Mutating a nanobody against FK506-binding protein 2

The target was the FKBP-type PPIase domain of FK506-binding protein 2 from Podospora anserina.

Target sequence: GDKINVHYKGTLKSNGEKFDSSYDRQSPFSFKLGAGMVIKGWDEGLVDMCIGEKRTLTIGPSYGYGDRNVGPIPAGSTLVFETELVGIE

Starting nanobody, numbered sequentially along the chain: QLQLVESGGGLVQAGGSLRLSCTASGSTYAMGWFRQGPGKEREFVAYIYYNGGIIYYADSVKGRFTISRDNAKNTLYLQMNSLKSEDTAVYYCAAKISVIQKYPVWGKGTRVTVSS

A model of the two together, with the target as the first chain:
């Protein structure tokens, strides 16, 4: 339920290509954890992180974007997110 | 909270051109344009990824509309050429701060009217 601030780098598992990084924008992403505002793999995978913790999430399509294309992310993709919790609000 | 402000709408004759702008209050992963014509559902127009390498257009606008963005100004553009009466709509800017968001943030819209 906490609002958290997370830096991340997302890559496709299939080929290692980066599709997004908060570091490229020099701004962590902030959201309310567990509130359904983000993909299921994030809402469930980031539970109980401590400030400063780094966590790698491997998210299959059912917990990600399923059969939808999303920008550089093909339908059916497995996603790898390297995350770092930088704050709790 | 991310805020989006559209501008550039107006009245234009068929065959004419308009350029829409949308300024975001912060950096975004992706931005795009949607439109809603009279009596119609909101429909996708164009979308552009942060690094500018991936651009999508609806088939109805390919070759006539060009989407671009200026990341230093957090500004999205839509250059609309060869306008037709069916392009008459309210044009909405949409953005996601992060790829992992389920829902975009929406602007208030800017009206485009194409007269014959």
């Amino acid at each position: 339920g906490d609002k958290i601030n997370v830096h991340y780098k997302g890559t496709l598992k299939s080929n290692g290509e980066k599709f997004d990084s908060s570091y490229d924008r020099q701004s962590p992403f902030s959201f309310k954890l567990g509130a359904g505002m983000v993909i299921k793999g994030w809402d469930e995978g980031l539970v109980d992180m401590c400030i400063g913790e780094k966590r790698t999430l491997t998210i299959g399509p059912s917990y990600g974007y399923g059969d939808r294309n999303v920008g550089p992310i093909p339908a059916g993709s497995t996603l790898v997110f390297e995350t770092e919790l930088v704050g709790i609000e | 909270q991310l805020q989006l402000v559209e501008s550039g709408g107006g009245l234009v004759q068929a065959g004419g051109s308009l350029r829409l702008s949308c300024t975001a209050s912060g950096s975004t992963y992706a931005m795009g344009w949607f439109r809603q014509g009279p009596g119609k559902e909101r429909e996708f127009v164009a979308y552009i990824y942060y690094n500018g390498g991936i651009i999508y257009y609806a088939d109805s606008v390919k070759g006539r509309f060009t989407i671009s963005r200026d990341n230093a100004k957090n500004t999205l553009y839509l250059q609309m050429n060869s306008l037709k009466s069916e392009d008459t709509a309210v044009y909405y800017c949409a953005a996601k701060i992060s790829v992992i968001q389920k829902y975009p943030v929406w602007g208030k819209g800017t009206r485009v009217t194409v007269s014959s």

All structures and outcomes below came from comparing computed models, and none was measured.

The first variant carried the nanobody mutation I100L and was predicted to hold the target more weakly. I100 had nestled among target F29, V38, I39, W42 and F81, with backbone hydrogen bonds to I39 and Y65. Leucine is equally greasy but branches farther from the backbone, so shape may have mattered, although the variant could not be placed reliably.

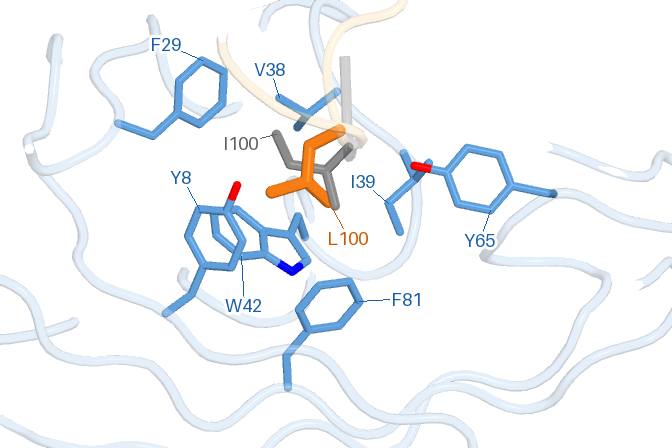
I100L beside target F29, V38, I39 and W42, with the old side chain gray, the new one orange and target residues blue. These views use one predicted model apiece and draw its polar contacts as dashes; the text goes by what most predictions agree on, which may be fewer bonds.

Variant K102A showed a computed loss in affinity against the starting design. K102 had rested against target M37 and V38, forming a backbone hydrogen bond with M37. Alanine lacks the long chain that covered those residues, a plausible cost that the uncertain pose could not confirm.

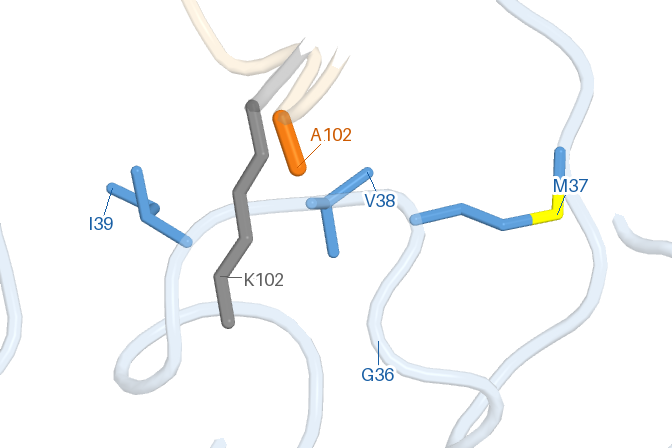
K102A beside target M37 and V38.

Given I100P, binding was expected to be greatly diminished. No dependable pose emerged, but proline restricts the backbone and has no amide hydrogen, which may have upset the backbone pairing with target I39. The starting design remained the running best.

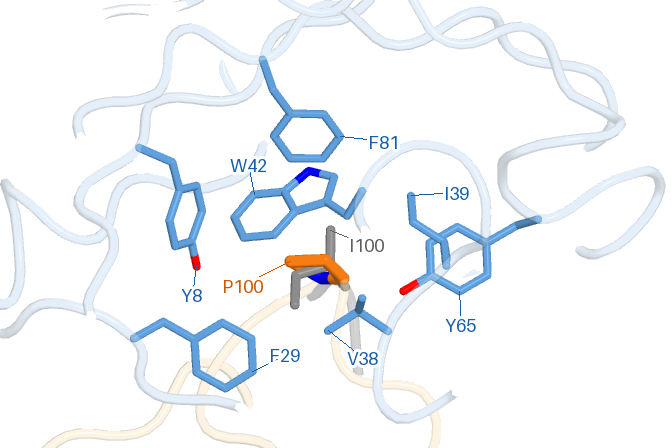
I100P among target V38, I39, W42 and Y65.

Modelled binding moved upward after Y29W. The tyrosine had contacted only target D20, whereas tryptophan also reached V70 and P72 and hydrogen-bonded to the backbone of F19. Its larger ring and NH donor apparently outweighed the loss of nanobody S98's packing against target Y8 and I100's hydrogen bond to target Y65. This variant became the running best.

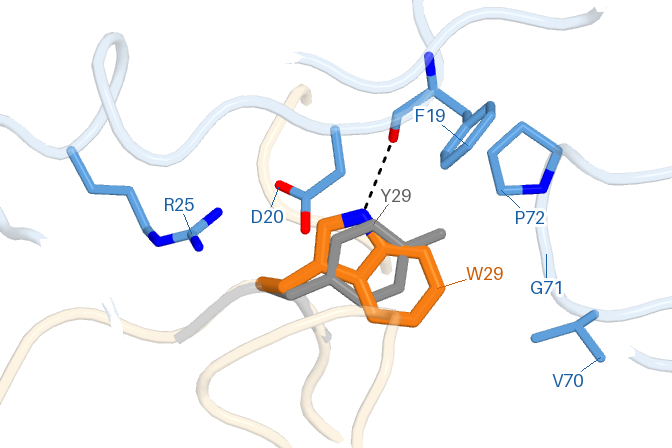
Y29W beside target F19, D20, V70 and P72.

With Y49T and V99S together, the target was predicted to be held about equally tightly. Threonine gave up Y49's contacts with target G71 and only grazed P72, while nanobody Y47 moved in against G71. Serine lost the valine's contact with target F81 but added a hydrogen bond to D20. These trades may have cancelled out, and neither mutation was kept.

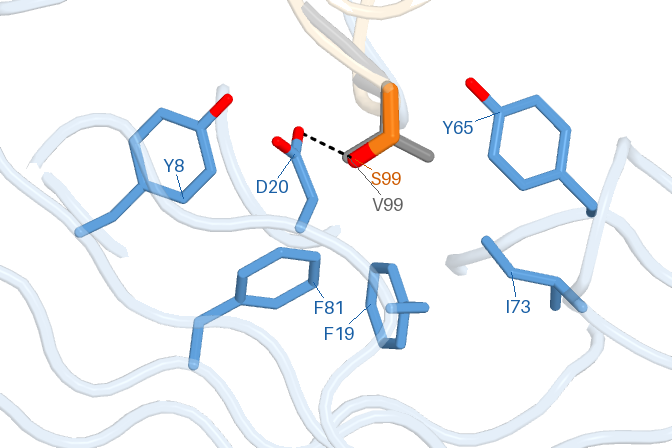
V99S beside target F19, D20, Y65 and F81.

The pair V99A and K102R gave a computed gain in affinity. Alanine let go of target F81 but retained contact with F19 and D20 and the backbone hydrogen bonds to D20 and Y65. Arginine met target M37 and V38 as lysine had. Elsewhere, nanobody Y49 and I54 gained contact with target V70 and G71, respectively, while Y50 left target R25. The contacts did not reveal which mutation helped, and both were carried forward.

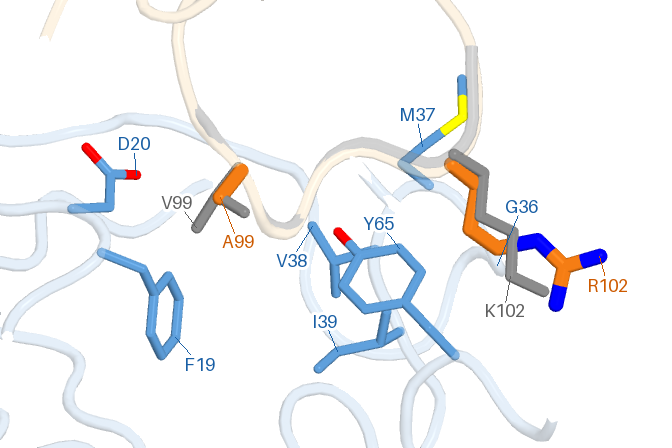
V99A and K102R with target F19, D20, M37 and V38.

Given I100M, the model expected diminished binding. Methionine preserved most of the pocket contacts but exchanged target F29 for Y8, amid small shifts elsewhere. Together with the leucine result, this suggested that the pocket preferred a stiffer side chain branched next to the backbone.

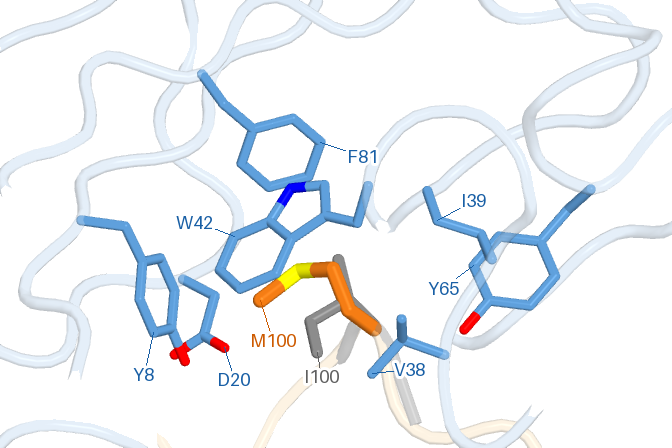
I100M among target Y8, V38, I39, W42 and F81.

After W29R and Y56P, predicted binding fell far below the running best. Arginine formed a salt bridge with target D20 but lost tryptophan's hold on F19, V70 and P72. Proline removed a marginal contact with target G71, and nanobody S27, Y49 and I54 also lost contacts. The salt bridge was apparently too little compensation, though either mutation could have done the damage.

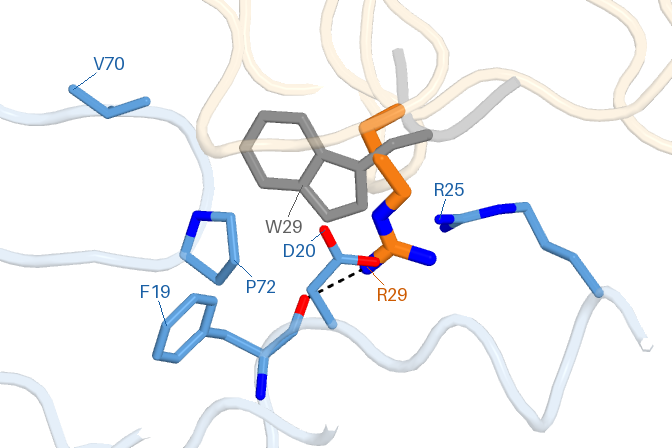
W29R beside target F19, D20, V70 and P72.

With I97V, the modelled grip on the target stayed about as tight. Both residues touched target F29 and hydrogen-bonded through the backbone to R25, so isoleucine's extra carbon seemed to add little. The running best kept I97.

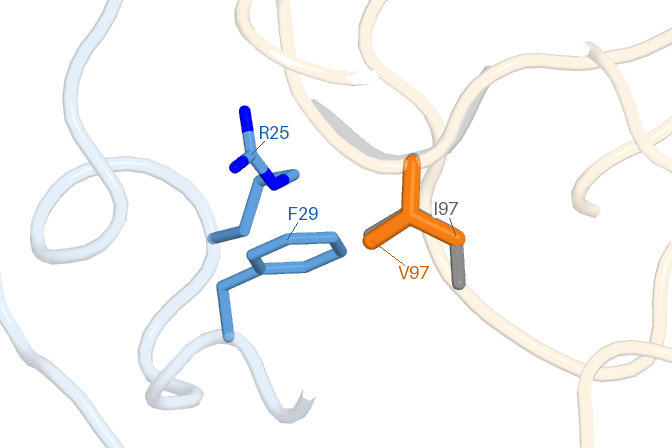
I97V beside target R25 and F29.

The variant combining W29Y and A99S showed a predicted loss in affinity. Tyrosine again contacted only target D20, giving up F19, V70 and P72, while serine added a hydrogen bond to D20. Because Y29W had helped on its own, its reversal was the likelier cause.

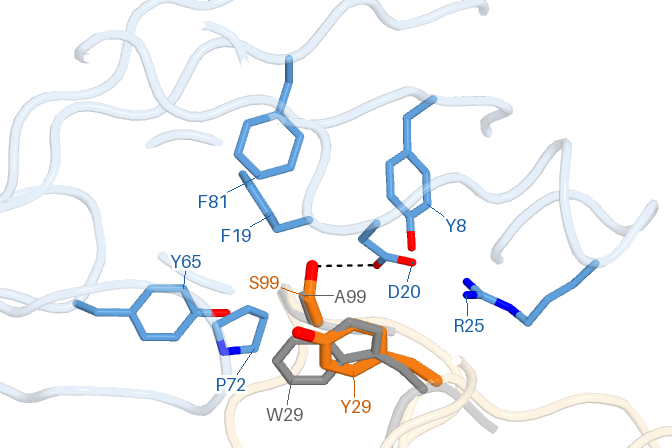
W29Y and A99S with target F19, D20, Y65 and P72.

Given I100V, binding was expected to improve. Valine kept the contacts with target F29, V38, I39, W42 and F81 and the backbone pairing with I39, so contacts alone did not explain the gain. It shares isoleucine's branching at the beta carbon and, being smaller, perhaps fitted more comfortably. V100 joined the running best.

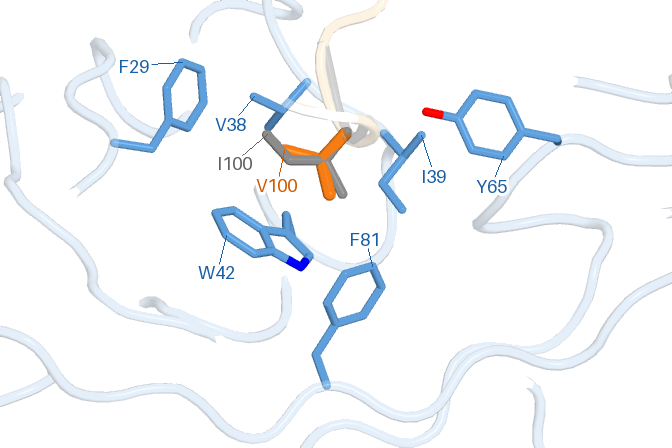
I100V among target F29, V38, I39, W42 and F81.

Computed binding moved sharply downward after Q101F. Glutamine had leaned on target F29; phenylalanine did too, adding contact with M37 and a backbone hydrogen bond to Y65. Nanobody R102 gained target I39, while I54 lost target G71. These changes did not account for so large a drop, a reminder that added contacts need not improve a design.

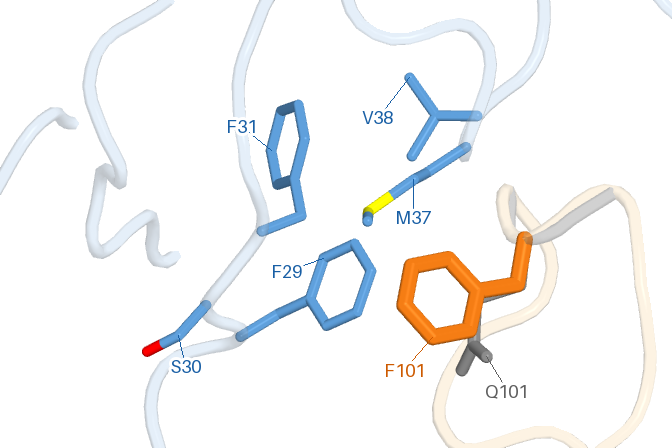
Q101F beside target F29, F31 and M37.

With Y49R and R102K, the target was predicted to be held far more weakly. R49 traded the tyrosine's hydrogen bond to the backbone of target G71 for one to F19, while K102 matched the contacts of R102. Nanobody W29 lost target V70 and P72, and I54 lost target G71. Disruption along that target loop was a plausible cause, but the two mutations were not separated.

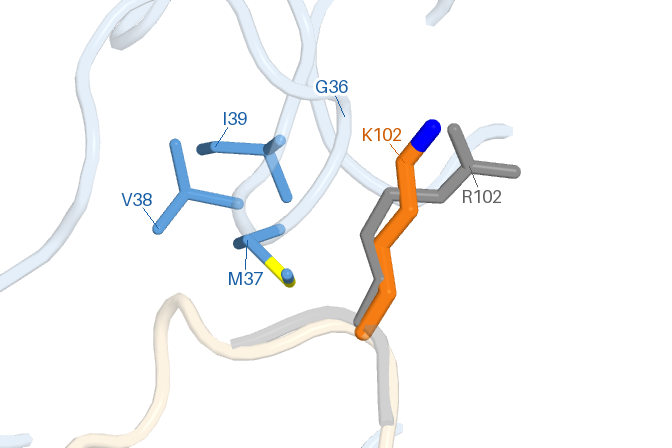
R102K beside target M37 and V38.

Pairing W29D with Y50A brought a modelled loss in affinity. Aspartate surrendered the tryptophan's contacts and put a negative charge near target D20, probably an unfavorable pairing. Alanine removed only Y50's glancing contacts with target D24 and R25, though its share of the loss was unknown.

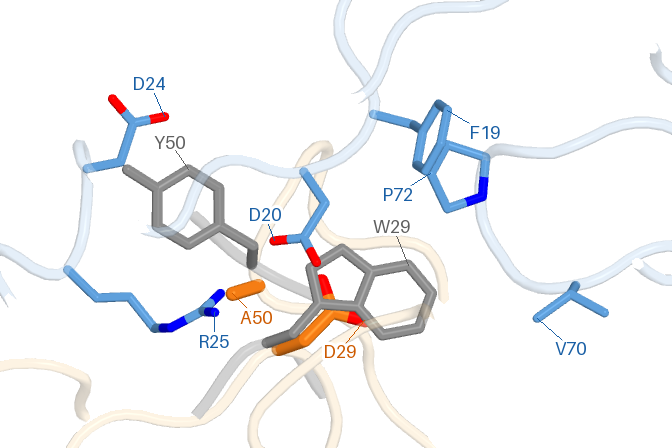
W29D and Y50A with target D20, D24, R25 and P72.

Given A99V, expected binding was essentially unaltered. Valine added packing against target Y65 and F81 to no clear benefit, so A99 stayed. This hinted that K102R had driven the earlier paired gain, although position 100 had changed since then.

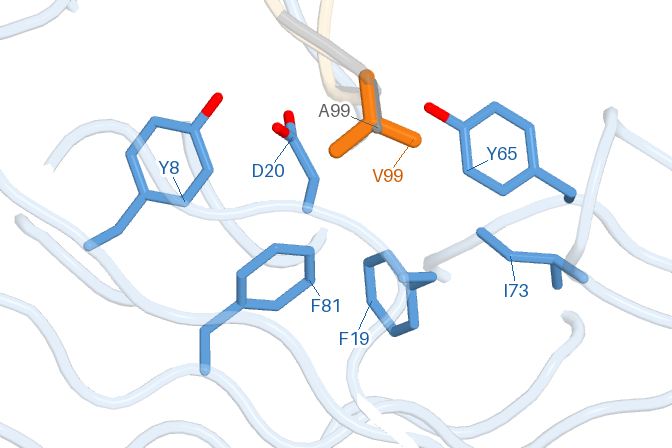
A99V beside target F19, D20, Y65 and F81.

After Y50F and N51I, predicted binding moved upward from the running best. Phenylalanine lost the tyrosine's faint touch on target D24 and R25. N51 had made no lasting contact, whereas isoleucine lay against target K18, F19 and D20. That new packing offered a likely explanation, but the mutations were only tested together, and both were kept.

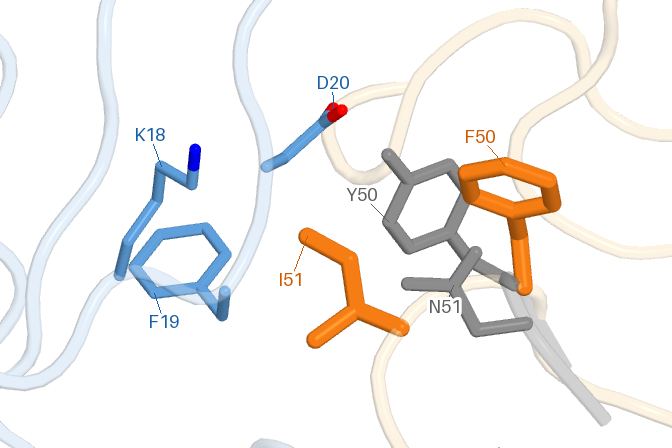
Y50F and N51I beside target K18, F19 and D20, with the old nanobody laid onto the new pose.

That variant was the best overall. It carried Y29W, Y50F, N51I, V99A, I100V and K102R, had a confidently modelled interface, and was predicted to bind far better than the starting design.

Final sequence: QLQLVESGGGLVQAGGSLRLSCTASGSTWAMGWFRQGPGKEREFVAYIYFIGGIIYYADSVKGRFTISRDNAKNTLYLQMNSLKSEDTAVYYCAAKISAVQRYPVWGKGTRVTVSS

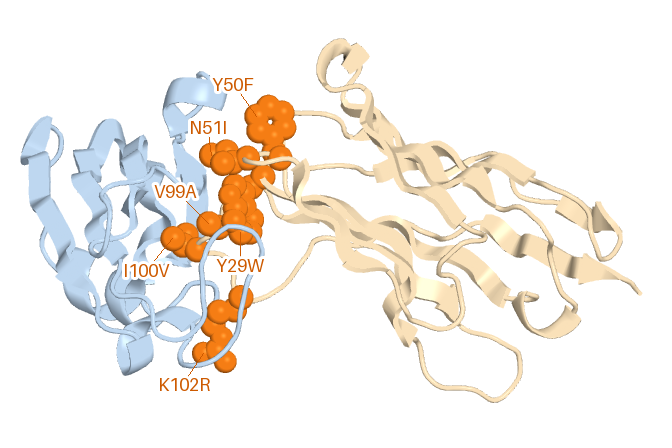
The whole final complex, with the target pale blue, the nanobody pale orange and side chains that differ from the start as orange spheres.

Against this target, the predictions favored a compact, beta-branched side chain at nanobody position 100, in the hydrophobic pocket of target F29, V38, I39, W42 and F81. Valine did best and isoleucine next, while leucine, methionine and especially proline were disfavored. Around it, nanobody positions 97, 99 and 102 supplied backbone hydrogen bonds. Position 97 accepted isoleucine or valine, 99 accepted small residues, and 102 suited a long side chain, probably arginine most of all, over target M37 and V38. At nanobody position 101, glutamine was much preferred to phenylalanine.

The predictions also favored tryptophan at nanobody position 29, spanning target F19 and D20 and the V70 to P72 loop, with nanobody Y49 and I54 against that loop and F50 paired with a hydrophobic I51. They argued against variants with a charged residue at 29 or 49, even one that formed a salt bridge, although each of those also carried a second mutation.